A minibinder against Lactobacillus uracil phosphoribosyltransferase

The target, from Lactobacillus delbrueckii subsp. bulgaricus: MGKFTVLNHPLIQHKLTIIRRKETGSNEFRRIVGEIAGLMTYEITRDLPLQDVEIETPMGKTVQKELAGKKLTIVPILRAGMGMVNGVLEMIPSAKVGVVGMYRDEETLKPVEYFFKVPKDVTERECLVVDPMLATGGSANLAIEALKKRGVTDIKLAVLVAAPEGVKAVQDEHPDVDIYAAALDDKLLPNGYIFPGLGDAGDRIFGTK

The starting 81-residue binder: GREEANARLERLFFRALDKFYDEVEDDDDQTRVINQLFQLYRNSEDDPALYADLAEFMEEFLASDDDPVEMFDAFVERLQQ

Computed backbone of the complex, before any changes:
Amino acid sequence: MGKFTVLNHPLIQHKLTIIRRKETGSNEFRRIVGEIAGLMTYEITRDLPLQDVEIETPMGKTVQKELAGKKLTIVPILRAGMGMVNGVLEMIPSAKVGVVGMYRDEETLKPVEYFFKVPKDVTERECLVVDPMLATGGSANLAIEALKKRGVTDIKLAVLVAAPEGVKAVQDEHPDVDIYAAALDDKLLPNGYIFPGLGDAGDRIFGTK
Amino acid sequence: GREEANARLERLFFRALDKFYDEVEDDDDQTRVINQLFQLYRNSEDDPALYADLAEFMEEFLASDDDPVEMFDAFVERLQQ
Repeated sequence: MGKFTVLNHPLIQHKLTIIRRKETGSNEFRRIVGEIAGLMTYEITRDLPLQDVEIETPMGKTVQKELAGKKLTIVPILRAGMGMVNGVLEMIPSAKVGVVGMYRDEETLKPVEYFFKVPKDVTERECLVVDPMLATGGSANLAIEALKKRGVTDIKLAVLVAAPEGVKAVQDEHPDVDIYAAALDDKLLPNGYIFPGLGDAGDRIFGTK
Repeated sequence: GREEANARLERLFFRALDKFYDEVEDDDDQTRVINQLFQLYRNSEDDPALYADLAEFMEEFLASDDDPVEMFDAFVERLQQ
């Protein structure tokens, strides 16, 4: 039912390597996170339905294609997921944005929800949950559960870097959700960080350390 | 410090987002305004002047009963000057 896909396009891999480097500063990190999110959006939407539309080009009238089907809601898991939103919006300007405020307690490694706001028509839309990291899967599972409680049935998850443990945790709890990652890394360390990972995406996006 | 300032702006942003979702009835206007607000919020991380302007706007917006789309568009127009 749900699948796990690594989007290993060479350009995505190249850009991911740049943000993995410890030397990459916050400004460049943020910019490249957005670029990867846009490239991932291109790949994730390959099976979206199309419909005919009559248009007029400078050369005359024609019938061309436009997107059909459910409209998109982007759901960043705060704070780090906000880094991906603009990249997706640049590709799909008609998308709406819902917000899930979660963070990982660095001592307990458990997710903490402090905010959840979605469009009023969210049940009629496809939700793309975004976060740079899929580590334990706790925050992703909680965000997906919260969306399901509100009647959303079409949910995908997109992350930059995933640990196998997090992928399994989401698949176990939400086997209906497709998961897309720019990379599947080796493992989750005992402290909850992904190895080799890229460090703390939130700190790197926001310049907090 | 910075963590307190970031938390405050983030809280203002969520409250503004909530108000736009609740009070803007036209779907096209709602999508446009919210997506632009998101872009401004994101850009403010690299732009201290934008950060200050955005925080001020959101405080004024949250305190106002004026039309939300008109307030937002006026704010965006000011930024372009």

The binder lays helices 1 and 2 across a hydrophobic patch that includes the enzyme's Met82, Val85, Val97, Val99, Phe115 and Phe206. Around it sit the target's basic Arg30, Arg79, Lys96 and Lys117. All structures and binding effects here are computed, not measured. Each mutant is compared with the baseline, the best design so far.

We begin on helix 2 with F38M+R42M. Phe38 rests on the target's Met82, Val85, Val97 and Val99, while Arg42 touches target Asn86 and hydrogen-bonds to the Arg30 backbone. The mutant scores far above the start and becomes the baseline. Met38 makes only light contact, and Met42 settles against target Arg30, Met82 and Phe206. Relieving repulsion between the arginines plausibly helps, though neither mutation is tested alone.

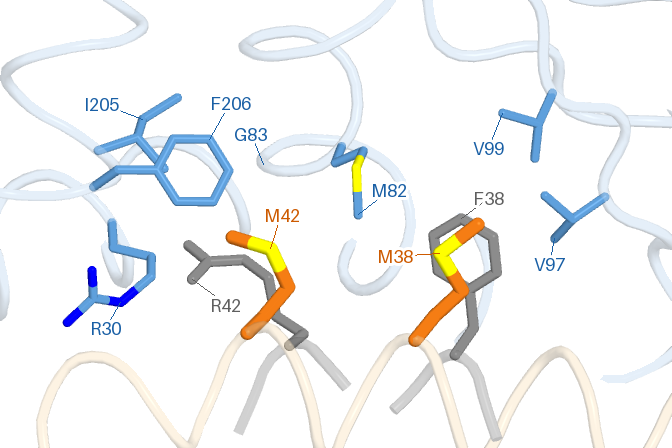
F38M+R42M near target Arg30, Met82 and Phe206, with old side chains gray, new ones orange and target residues blue. Each close-up shows one of several predicted models, with close polar atoms joined by dashes; the text goes by what most predictions agree on, which may be fewer bonds.

R2Y changes a residue at the start of helix 1 that touches target Gly207. Predicted affinity is essentially unchanged, so Arg2 stays. The tyrosine only grazes target Phe206 and Gly207, suggesting a peripheral position.

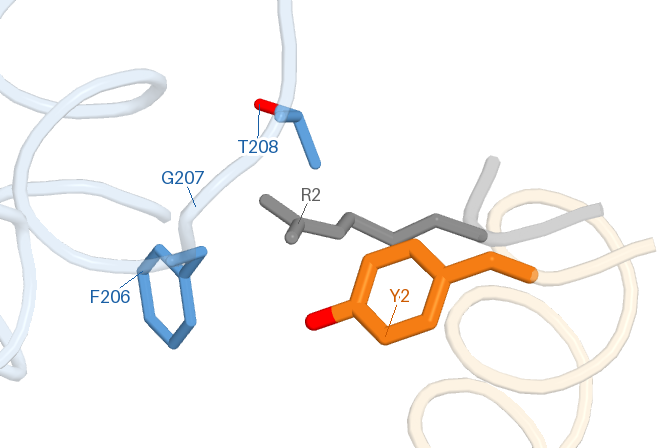
R2Y beside target Phe206, Gly207 and Thr208.

Y21T+D22E+M42D spans both helices. Tyr21 hydrogen-bonds to the target's Val97 backbone and leans on its Lys117, which also pairs with binder Asp22. Met42 contacts target Arg30, Met82 and Phe206. This mutant is expected to be a far weaker binder and is dropped. It has no reliably modelled pose, so we can only suspect the loss of an aromatic ring and the placing of a charge against nonpolar surface.

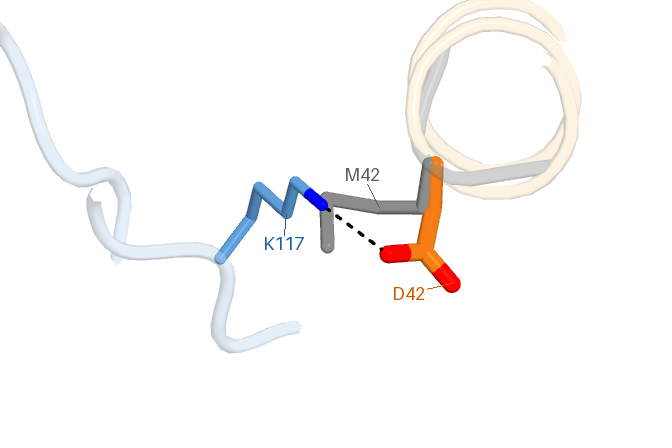
M42D, with the old binder laid onto the new pose and target Lys117 drawn.

F14W enlarges a helix 1 ring that sits against target Leu78 and Phe115. It underperforms in silico, and Phe14 remains. Tryptophan keeps those partners and reaches target Val99, so the contacts do not explain the loss; the indole may be too bulky.

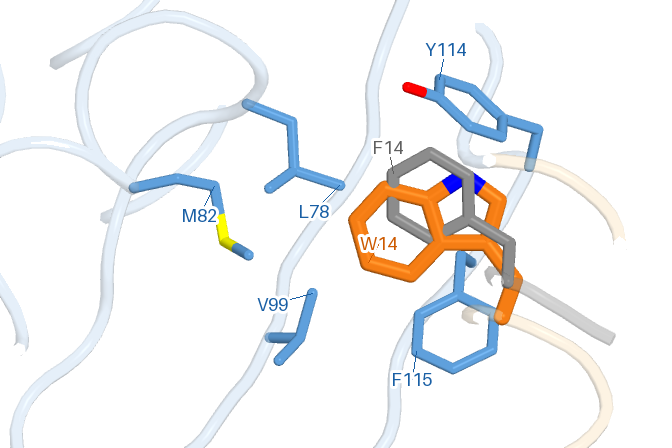
F14W among target Leu78, Val99 and Phe115.

M38N puts an amide where methionine brushes target Met82, Asn86, Val97 and Val99. It scores far below the baseline and is set aside. Asn38 hydrogen-bonds to the target's Met82 backbone, but the binder shifts, and its Phe14 and Leu17 both leave target Phe115. A short polar group is probably costly to bury among these valines.

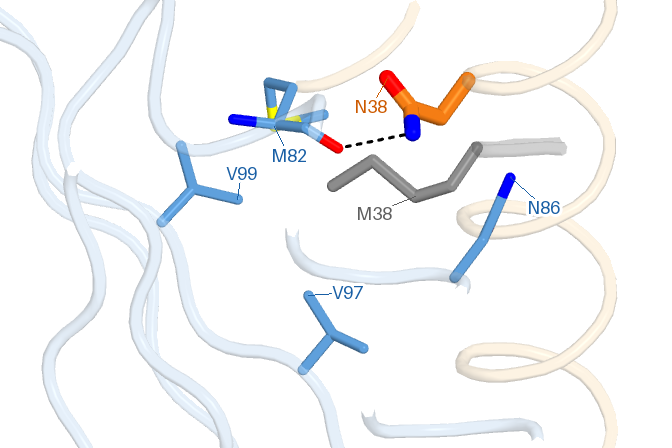
M38N with target Met82, Asn86, Val97 and Val99.

In F14M+D18F, the helix 1 residues replaced both touch target Phe115; Phe14 also meets target Leu78, and Asp18 forms a salt bridge with target Lys117. The pair is expected to reduce affinity greatly and is not kept. The model cannot place this binder with confidence. Losing the salt bridge is one possible cause, inseparable here from the change at position 14.

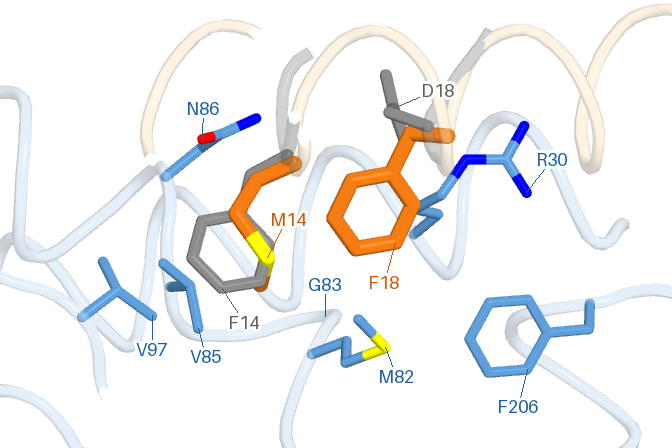
F14M+D18F, with the old binder laid onto the new pose and target residues including Met82, Val97 and Phe206.

M42I branches the side chain lying against target Arg30, Met82 and Phe206. A weaker binder is predicted, so methionine stays. Ile42 only skims target Arg30, Met82, Val85 and Asn86, and misses Phe206. Hydrophobicity alone seems insufficient without methionine's reach.

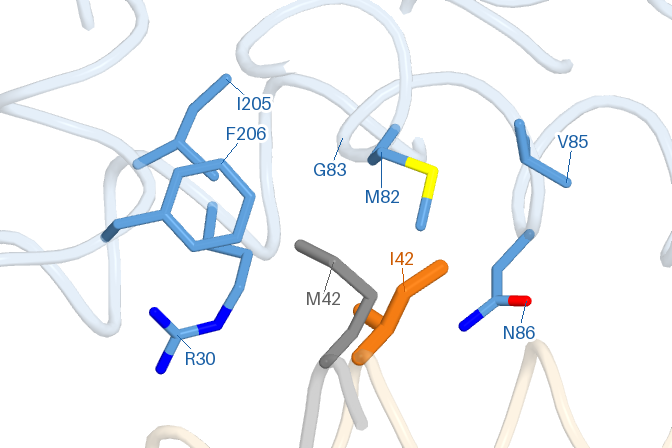
M42I near target Arg30, Met82, Asn86 and Phe206.

Y21F+N35A+E45Y removes side-chain hydrogen bonds to the target backbone, from Tyr21 to Val97 and from Asn35 to Ala95. It also replaces Glu45, on helix 2 against target Arg30 and Phe206. The mutant outperforms the baseline in silico by a wide margin, and all three mutations carry forward. Phe21 lies on target Gly98, Val99 and Lys117, and the Ala35 backbone hydrogen-bonds to target Asn86. Tyr45 hydrogen-bonds to the target's Arg79 while covering its Phe206 and Thr208. Better aromatic packing at both ends of the patch may be responsible, but the credit cannot be divided.

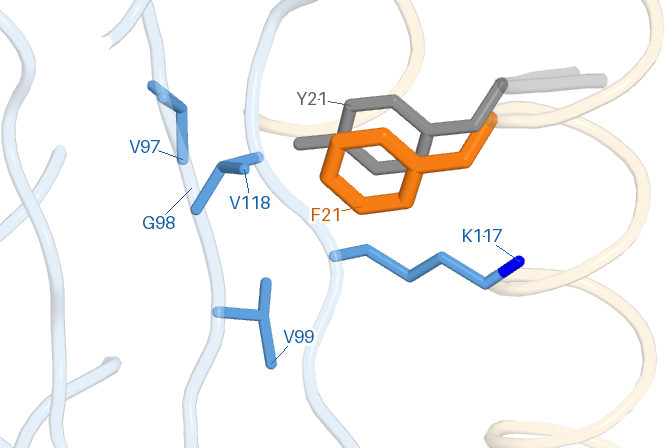
Y21F beside target Val97, Gly98, Val99 and Lys117.

L17I+M42E+D46Q alters Leu17, which touches target Val99 and Phe115, and Met42, now nestled among target Arg30, Met82, Gly83, Ile205 and Phe206. Asp46 hydrogen-bonds to target Ser26 and pairs with Arg30. The combination scores below the baseline and is discarded. Ile17 keeps leucine's partners, while Glu42 and Gln46 hydrogen-bond to the target backbone at Gly83 and Phe206, respectively. These bonds may not repay partly burying a carboxylate and losing the salt bridges from Asp46 to target Arg30 and from Glu10 to target Arg79.

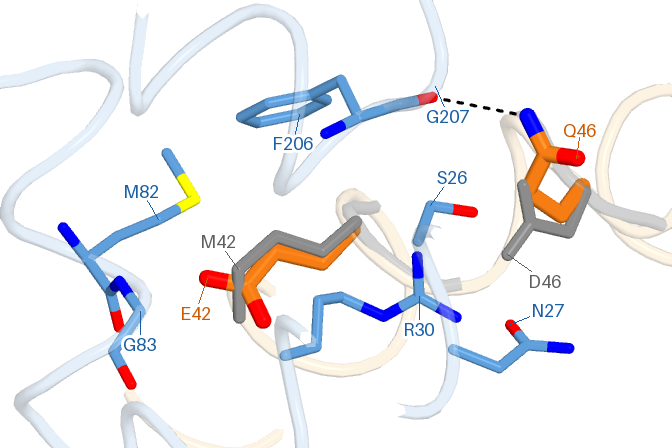
M42E+D46Q with target Ser26, Arg30, Gly83 and Phe206.

N43E introduces an acid on helix 2 where asparagine hydrogen-bonds to target Arg30. It scores about level with the baseline, which stands. Glu43 hardly reaches the arginine and forms no salt bridge, perhaps why the complementary charge brings no benefit.

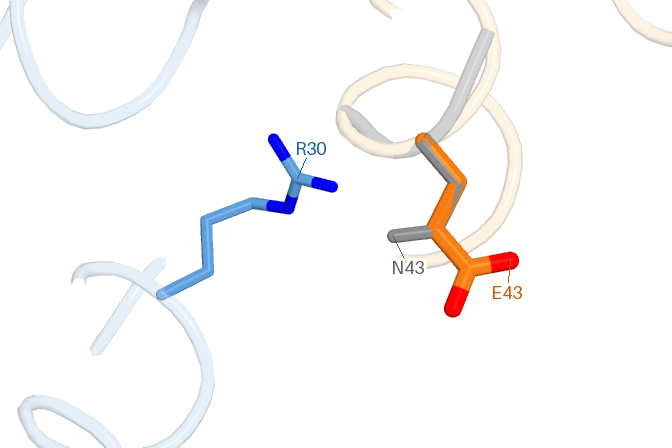
N43E next to target Arg30.

Y41W swaps a helix 2 ring that lies on target Arg79, Met82 and Phe206 and hydrogen-bonds to that arginine. Little change in affinity is expected, and Tyr41 is retained. Tryptophan preserves the packing without the hydrogen bond, suggesting that the aromatic surface matters more than the hydroxyl.

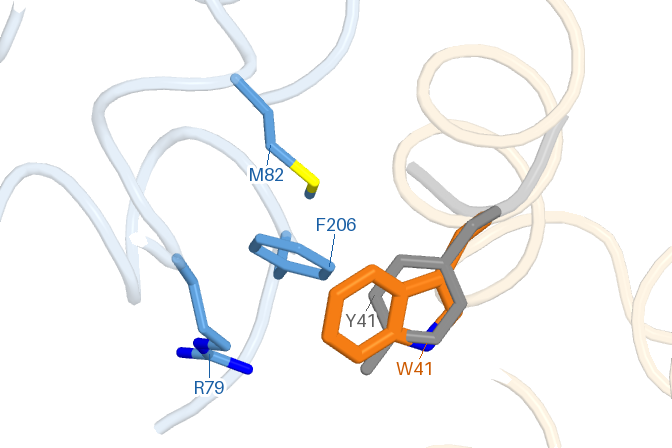
Y41W against target Arg79, Met82 and Phe206.

M38Y places a ring where methionine now contacts target Met82 and Val85. The mutation is expected to reduce affinity, so Met38 stays. Tyrosine adds contacts with target Pro76 and Val97 and a hydrogen bond to the Gly98 backbone, but binder Leu17 loses target Val99. The rigid ring may crowd its neighbours, which would also fit the earlier gain when Phe38 was replaced.

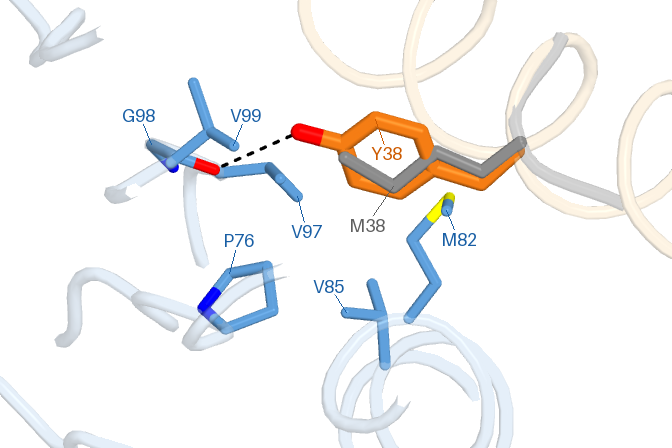
M38Y among target Pro76, Met82, Val97 and Gly98.

F14I trims the helix 1 residue that now touches target Leu78, Met102, Tyr103 and Phe115. This mutant is expected to be a stronger binder and becomes the baseline. Ile14 sits on target Tyr114 and Phe115, and binder Glu10 adds packing against target Arg79. Given the tryptophan result, a compact hydrophobe may let the helix seat more comfortably.

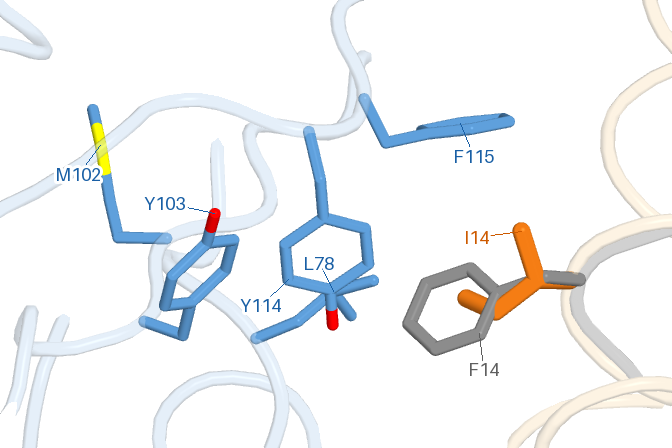
F14I with target Leu78, Tyr103, Tyr114 and Phe115.

F21V+Y45S removes two rings: Phe21 covers target Gly98, Val99, Phe115 and Lys117, and Tyr45 engages target Arg79, Phe206 and Thr208. The mutant underperforms in silico and is not adopted. Val21 reaches only target Lys117. Ser45 hydrogen-bonds to the target's Arg30 and Phe206 backbone, but gives up Arg79 and Thr208. The lost packing probably outweighs the new bonds.

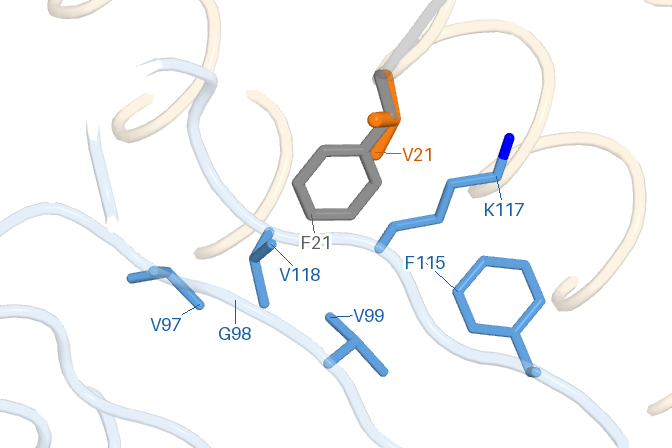
F21V near target Gly98, Val99, Phe115 and Lys117.

The best design overall carries F14I+Y21F+N35A+F38M+R42M+E45Y and scores far above the start, with a confidently predicted interface: GREEANARLERLFIRALDKFFDEVEDDDDQTRVIAQLMQLYMNSYDDPALYADLAEFMEEFLASDDDPVEMFDAFVERLQQ

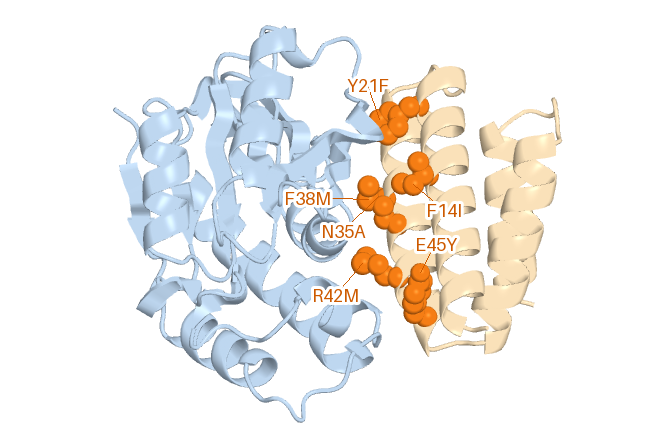
The final complex, with the target pale blue, the binder pale orange and side chains that differ from the start as orange spheres.

For this target, the predictions favor a hydrophobic centre with carefully sized side chains. On the binder, that means flexible methionines at 38 and 42 around target Met82, and isoleucine rather than a large ring at 14, with Leu17 alongside on target Phe115. They favor aromatics at 21 and 45 with alanine at 35, although these were only tested in combinations, and accept either tyrosine or tryptophan at 41. Around the edge, binder Glu10, Asp18, Asp22, Asp27 and Asp46 pair with the target's basic rim, though another acid at 43 adds nothing evident. The predictions argue against a short polar residue or tyrosine at 38 and against isoleucine at 42. Less directly, they also disfavor a charge at 42 and the trading of rings or salt bridges for extra hydrogen bonds.